The target is an antibiotic biosynthesis monooxygenase from Actinomycetes.

Target sequence: MHDGSVAIIITQRLNGHDLTGYERMNRRMVELVERQPGYLGRTSGVRADGSELVVIYFADEESLLAWKNLPEHLVAQRLGQERWYAEYEVRIAHVARSYAFTSPDGERSSRKEGSHG

Starting nanobody, numbered sequentially along the chain: QVQLVESGGGVVQPGRSLRLSCAASGSTSSIFKMGWYRQAPGKQRELVASIITGTGSTNYADSVKGRFTISRDNSKNTMYLQMNSLKPEDTAVYYCYALAEERYGNSGPIITVYWGQGTQVTVSS

All structures and effects below come from a prediction model, and real binding may differ.

The first candidate made two changes in the nanobody's CDR3, Pro109→Thr and Ile111→Val. Pro109 had hydrogen-bonded through its backbone to the target's Arg42 and Ser44, while Ile111 lay against target Glu52. Predicted binding was far weaker than for the starting design, the running best. The model could not place the nanobody reliably, and either change could have been responsible.

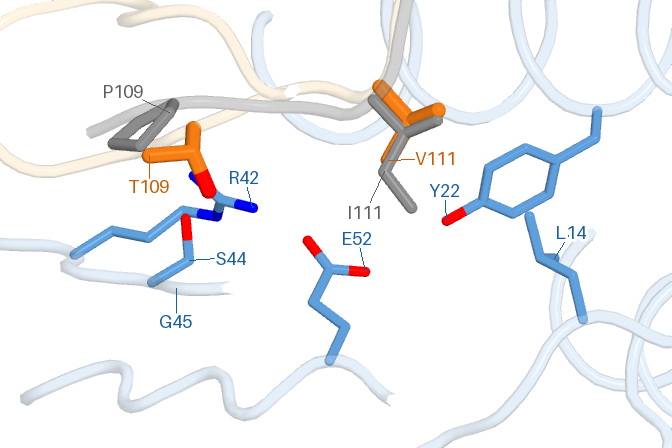
Pro109→Thr and Ile111→Val on the earlier pose near target Arg42, Ser44 and Glu52, with old side chains gray, new ones orange and target residues blue. The close-ups each come from a single predicted structure, whose polar contacts are dashed; the text follows the consensus of the predictions, so the two can differ.

The next candidate paired Phe32→Leu in CDR1, where the ring touched target Val46, with Ile111→Pro at the contact with target Glu52. It was much less likely to bind, by the model, and had no dependable pose. Proline may have distorted CDR3, or leucine may have covered too little surface.

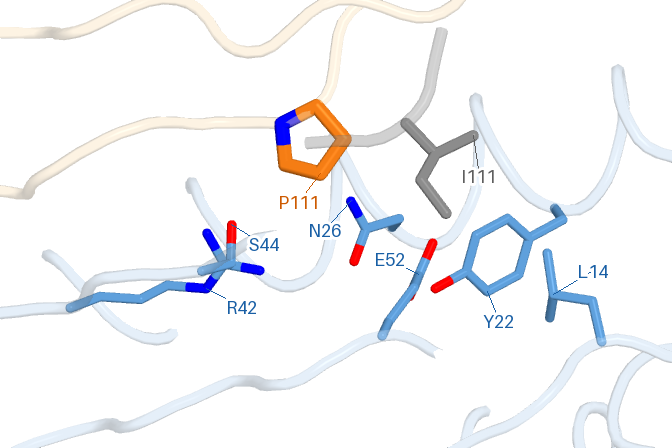
Ile111→Pro among target Tyr22, Ser44 and Glu52.

Thr55→Asp altered a CDR2 residue that rested on Ala48 in a target loop. This was expected to reduce affinity greatly. No clear binding mode emerged, plausibly because the new negative charge would sit near the target's Asp49.

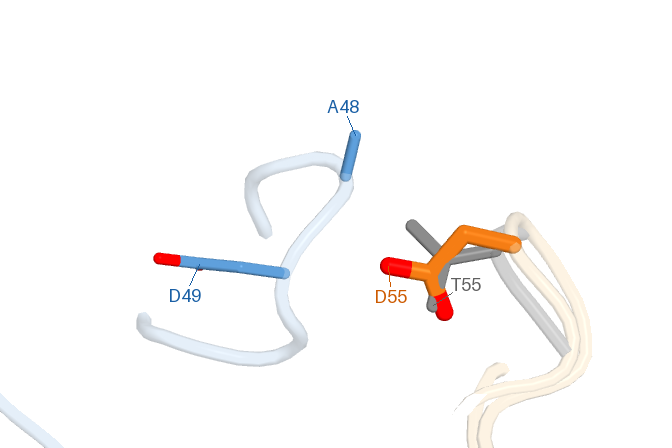
Thr55→Asp on the earlier pose, beside target Ala48 and Asp49.

Pro109→Gln and Ile110→Met came together, at the backbone link to the target's strand and a neighboring contact with Arg27 on its helix. The candidate was far inferior by the score. With its position on the target uncertain, the contacts offered no explanation.

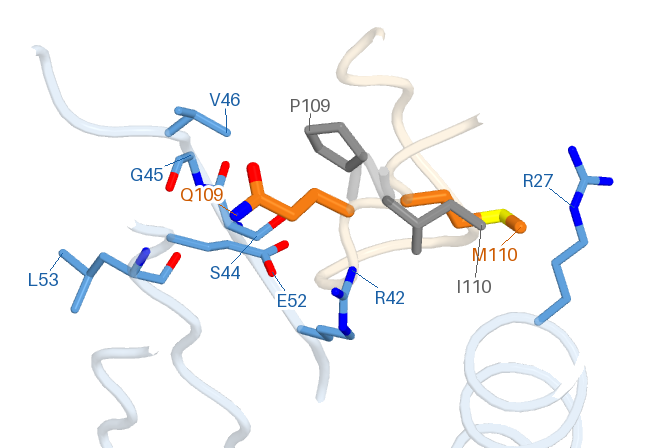
Pro109→Gln and Ile110→Met on the earlier pose, near target Arg27, Arg42 and Ser44.

In CDR3, Tyr104→Asp replaced a ring that lay across target Arg27, Val30 and Glu31 and hydrogen-bonded to that glutamate. The nanobody was predicted to bind far more weakly and lost its defined pose. Aspartate probably covered too little of the helix while bringing a like charge toward Glu31.

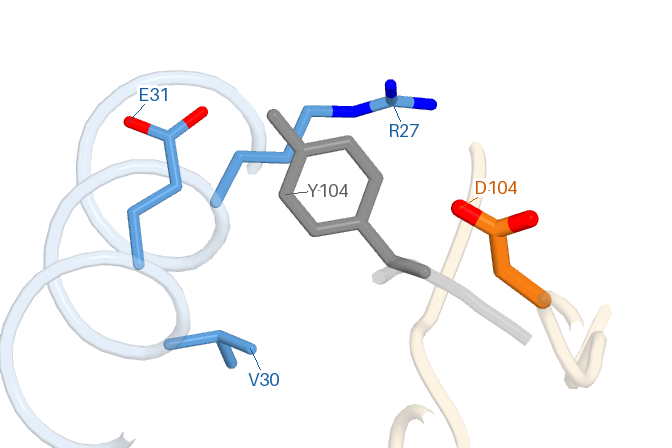
Tyr104→Asp on the earlier pose, with target Arg27, Val30 and Glu31.

Another CDR3 candidate combined Ser107→Arg and Thr112→Leu. Ser107 had hydrogen-bonded to target Glu34 and Tyr39 and touched Arg42, whereas Thr112 only grazed target Glu23 and Arg27. Predicted binding fell sharply, and no convincing complex formed. Arginine may have been too bulky for the serine's site, though the leucine could also have contributed.

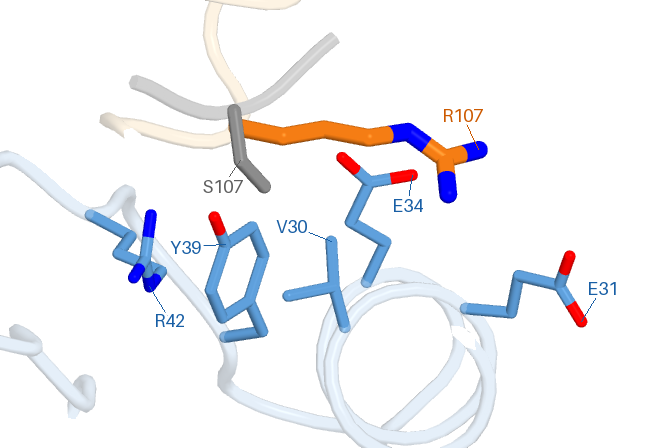
Ser107→Arg on the earlier pose, among target Glu34, Tyr39 and Arg42.

Gly108→Glu added a side chain where the CDR3 backbone hydrogen-bonded to target Arg42. By the model, binding became much less likely. The placement was unreliable, suggesting that the loop needed glycine's small size or backbone freedom here.

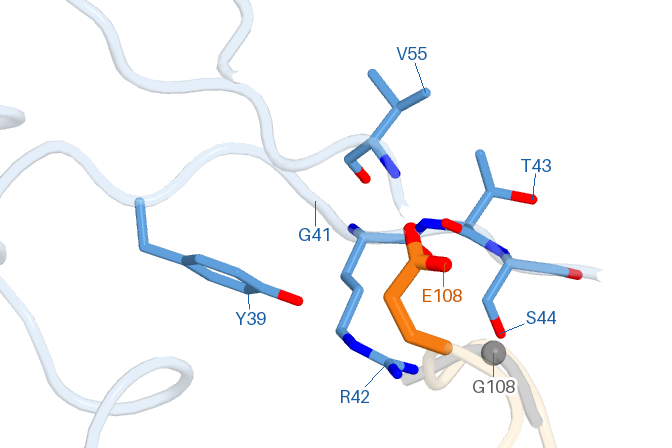
Gly108→Glu on the earlier pose, near target Tyr39, Arg42 and Ser44.

Ile110→Thr and Ile111→Leu changed the adjacent residues that touched target Arg27 and Glu52, respectively. The pair was expected to reduce affinity. Thr110 hydrogen-bonded to target Asn26, and Leu111 leaned on target Tyr22. The nanobody's Glu101 gained a hydrogen bond to target Ser44 but came close to the like-charged Glu52, and contacts with target Ala48 and Val30 were lost. The new bonds apparently did not offset the repulsion and lost packing.

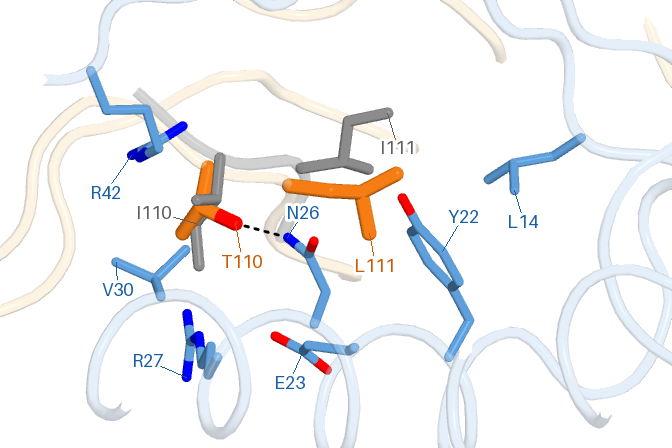
Ile110→Thr and Ile111→Leu near target Tyr22, Asn26 and Arg27.

Pro109→Tyr, at the link to target Arg42 and Ser44, was joined by Val113→Ser, where CDR3 met Leu19 and Glu23 on the target's helix. The result was far inferior by the score and could not be positioned with confidence. Serine may have given up useful hydrophobic contact with Leu19, but its effect could not be separated from the tyrosine's.

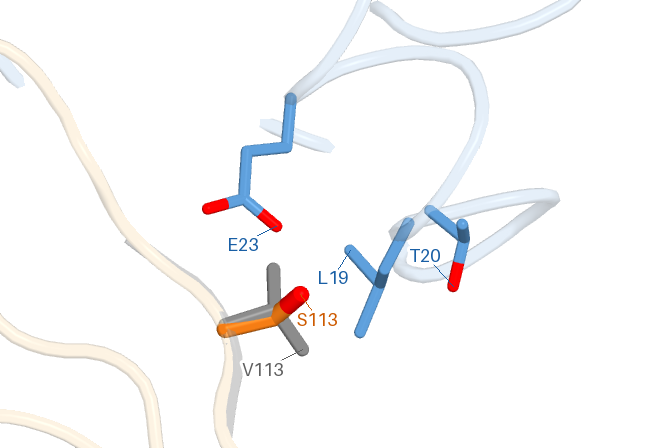
Val113→Ser on the earlier pose, beside target Leu19, Thr20 and Glu23.

Pro109→Arg changed that same link to the target's strand, with no second change. This candidate was predicted to bind more tightly and became the running best. Arg109 kept backbone hydrogen bonds to target Arg42 and Ser44, while Gly108 lost its bond to Arg42 and Thr55 its contact with target Ala48. These contacts did not explain the gain, although they showed that the strand could be held without proline.

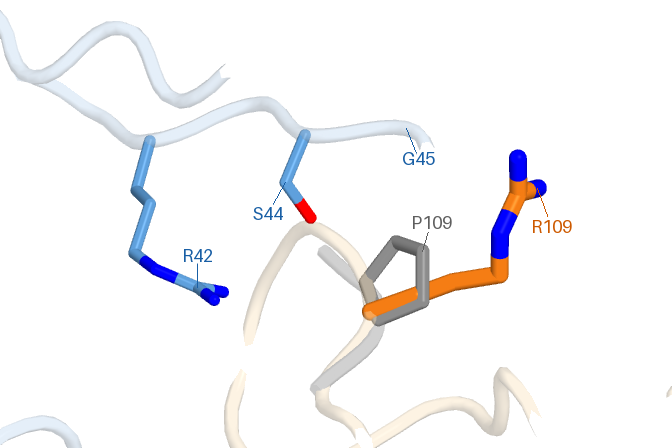
Pro109→Arg alongside target Arg42, Ser44 and Gly45.

On this background came Ile111→Val and Val113→Tyr. Ile111 now touched target Val46 and Glu52, and Val113 sat against target Leu19 and Glu23, with a backbone hydrogen bond to the latter. Predicted binding was much weaker, with no settled pose. Tyrosine may have crowded the helix, or the shorter valine may have left a gap.

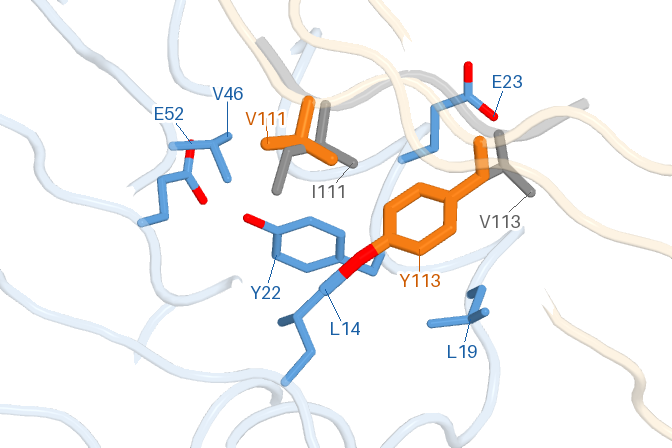
Ile111→Val and Val113→Tyr near target Leu19, Glu23, Val46 and Glu52.

Ile52→Thr in CDR2 was tried with Glu101→Leu in CDR3. The isoleucine touched target Asp49, and the glutamate lay over target Gly45 and Val46, hydrogen-bonding to the Val46 backbone. Together they were expected to enhance affinity, and both entered the running best. Thr52 still touched Asp49, and Leu101 kept the packing without the hydrogen bond. Thr55 regained target Ala48 and formed a backbone-to-backbone bond with it, while Thr112 lost a bond to target Arg27. Leucine plausibly suited the nonpolar patch and removed a charge near target Glu52, though neither change was tested alone.

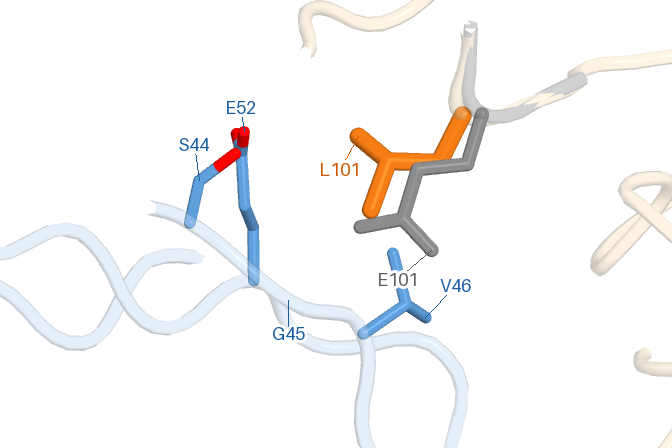
Glu101→Leu beside target Gly45, Val46 and Glu52.

Thr52→Arg and Ile110→Tyr enlarged the residues touching target Asp49 and target Arg27 and Val30, respectively. The candidate was predicted to bind much more weakly. No trustworthy pose remained, so crowding at either site may have outweighed any attraction between arginine and Asp49.

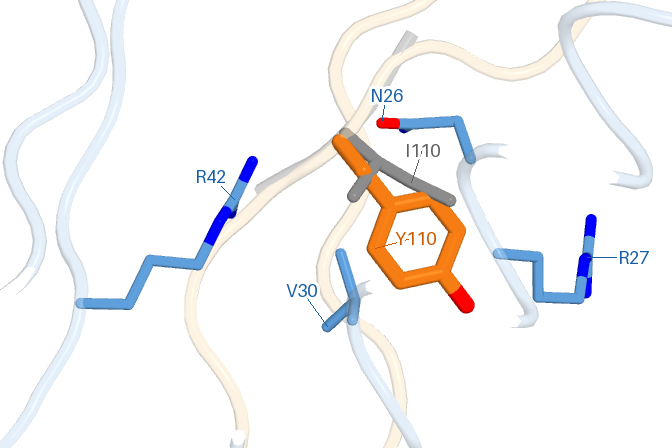
Ile110→Tyr near target Asn26, Arg27 and Val30.

Phe32→Thr was combined with Tyr104→Phe. Phe32 covered target Val46 and Gly50, while Tyr104 rested on target Arg27 and Val30 and hydrogen-bonded to Glu31. This design was less likely to bind, by the model. Thr32 reached only Val46, and Phe104 stayed on the helix without a hydroxyl to bond with Glu31. Either loss could have mattered. Elsewhere, new hydrogen bonds to target Arg27 and Thr20 came with reduced packing on target Leu19 and Tyr22.

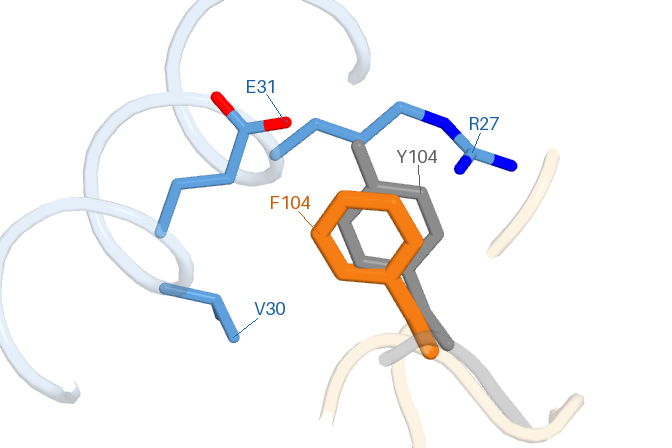
Tyr104→Phe against target Arg27, Val30 and Glu31.

Tyr97→Phe and Ser107→Ala each removed a hydroxyl from CDR3. Tyr97 touched target Leu19, and Ser107 hydrogen-bonded to target Glu34 and Tyr39. Predicted binding was stronger, and the running best took on both changes. Phe97 remained on Leu19, while Ala107 nestled against target Val30 and Glu34 and made backbone hydrogen bonds to Glu34 and Arg42. Both sites seemed to accept nonpolar side chains, although the credit could not be divided.

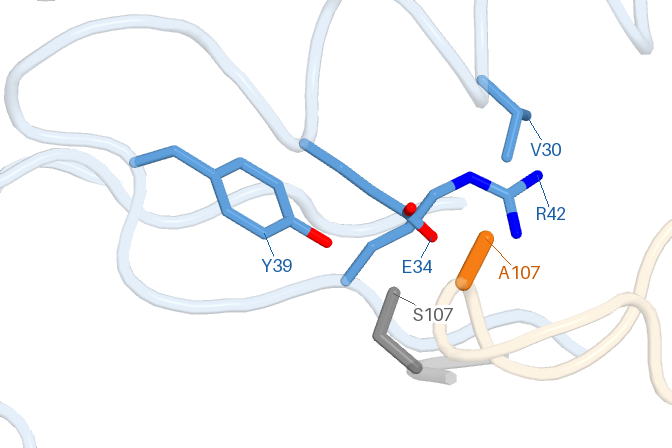
Ser107→Ala among target Val30, Glu34, Tyr39 and Arg42.

Gly54→Tyr, at a CDR2 position that only brushed target Ala48, accompanied Ile110→Thr at the contact with target Arg27 and Val30. The candidate was inferior by the score. Tyr54 touched Ala48, but Thr52 and Thr55 lost target Asp49, and Thr55's backbone bond to Ala48 disappeared. Thr110 kept only Val30. New CDR3 hydrogen bonds to target Glu34 and Arg27 apparently did not make up for these losses.

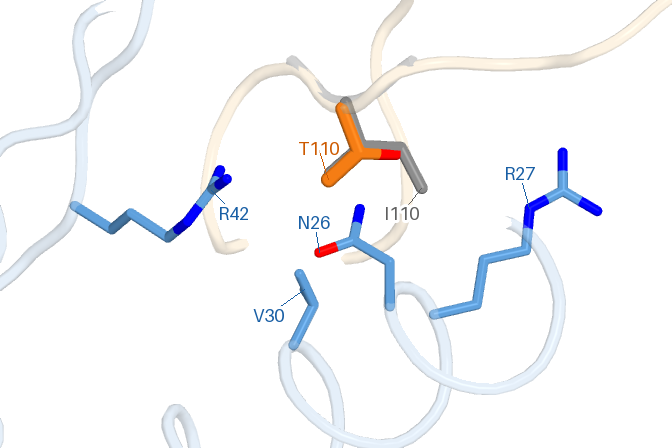
Ile110→Thr near target Asn26, Arg27 and Val30.

Leu101→Gly removed the side chain over target Gly45 and Val46, and Arg109→His changed the residue whose backbone held target Arg42 and Ser44. A large reduction in affinity was expected. Gly101 made no consistent contact. His109 kept the backbone bonds, added hydrogen bonds to target Ser44 and Glu52, and spread over Gly45 and Val46, while Tyr104 took over Ala107's contact with target Val30. Losing leucine's packing or arginine's charge may have cost more than histidine supplied.

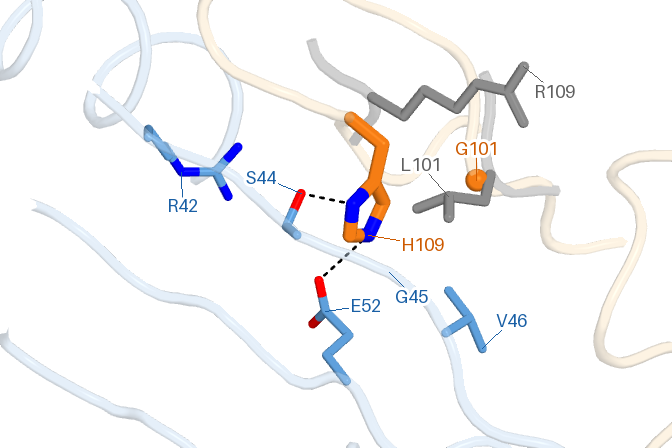
Leu101→Gly and Arg109→His near target Ser44, Gly45, Val46 and Glu52.

Phe32→Leu and Gly54→Asn altered the ring on target Val46 and Gly50 and the glycine beside target Ala48. The nanobody was predicted to bind far more weakly. Leu32 touched only Val46, and Asn54 and Arg109 gained hydrogen bonds to the target backbone at Arg47 and Ser44, respectively. However, Thr52 left target Asp49 and Thr55 let go of Ala48. As with tyrosine, a side chain at position 54 may have displaced CDR2, though the smaller residue at 32 could share the blame.

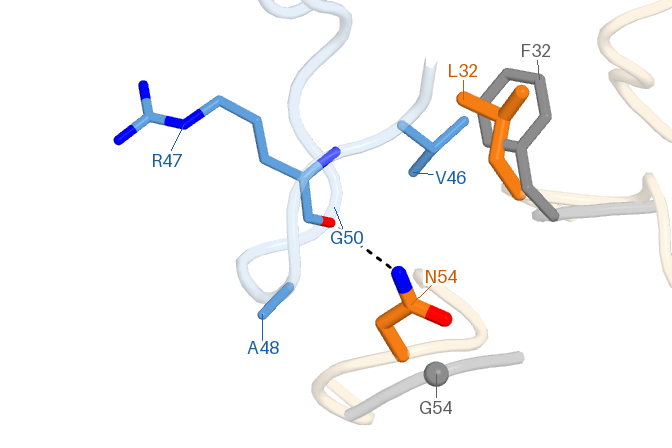
Phe32→Leu and Gly54→Asn near target Val46, Arg47, Ala48 and Gly50.

The best design overall carried Ile52→Thr, Tyr97→Phe, Glu101→Leu, Ser107→Ala and Pro109→Arg. It was much more likely to bind than the starting nanobody, by the model, and its interface was confidently predicted.

Final sequence: QVQLVESGGGVVQPGRSLRLSCAASGSTSSIFKMGWYRQAPGKQRELVASITTGTGSTNYADSVKGRFTISRDNSKNTMYLQMNSLKPEDTAVYYCFALALERYGNAGRIITVYWGQGTQVTVSS

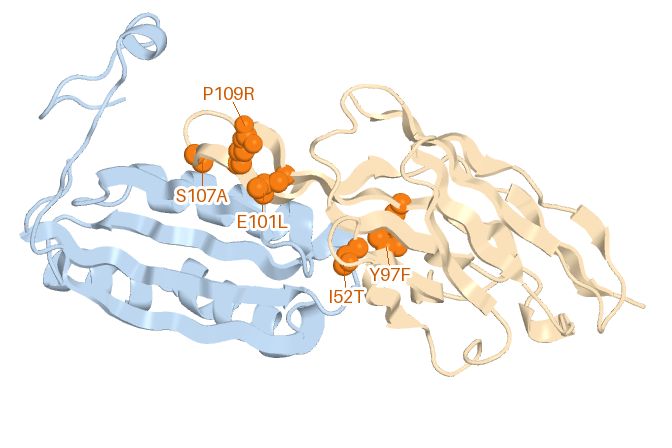
The whole final complex, with the target pale blue, the nanobody pale orange and the changed side chains as orange spheres.

The predictions favored a CDR3 that spanned the target's helix and strand. On the helix, they favored nonpolar Phe97, Leu99 and Val113 around target Leu19, Ile110 against target Arg27 and Val30, and an aromatic Tyr104 able to hydrogen-bond to target Glu31. Small residues suited positions 107 and 108, while Arg109 held target Arg42 and Ser44 through its backbone. Hydrophobic Leu101 and Phe32 covered target Val46, with Ile111 against target Tyr22 and Glu52. In CDR2, compact Thr52, Gly54 and Thr55 fitted the target's Ala48 and Asp49 loop.

The predictions most clearly disfavored acidic side chains at binder positions 55, 104 and 108. Less certainly, since those changes came in pairs, they disfavored shrinking Phe32 or Leu101, replacing Ile110, Ile111 or Val113, and adding bulk at 52, 54 or 107. Extra hydrogen bonds generally did not rescue candidates that gave up existing packing.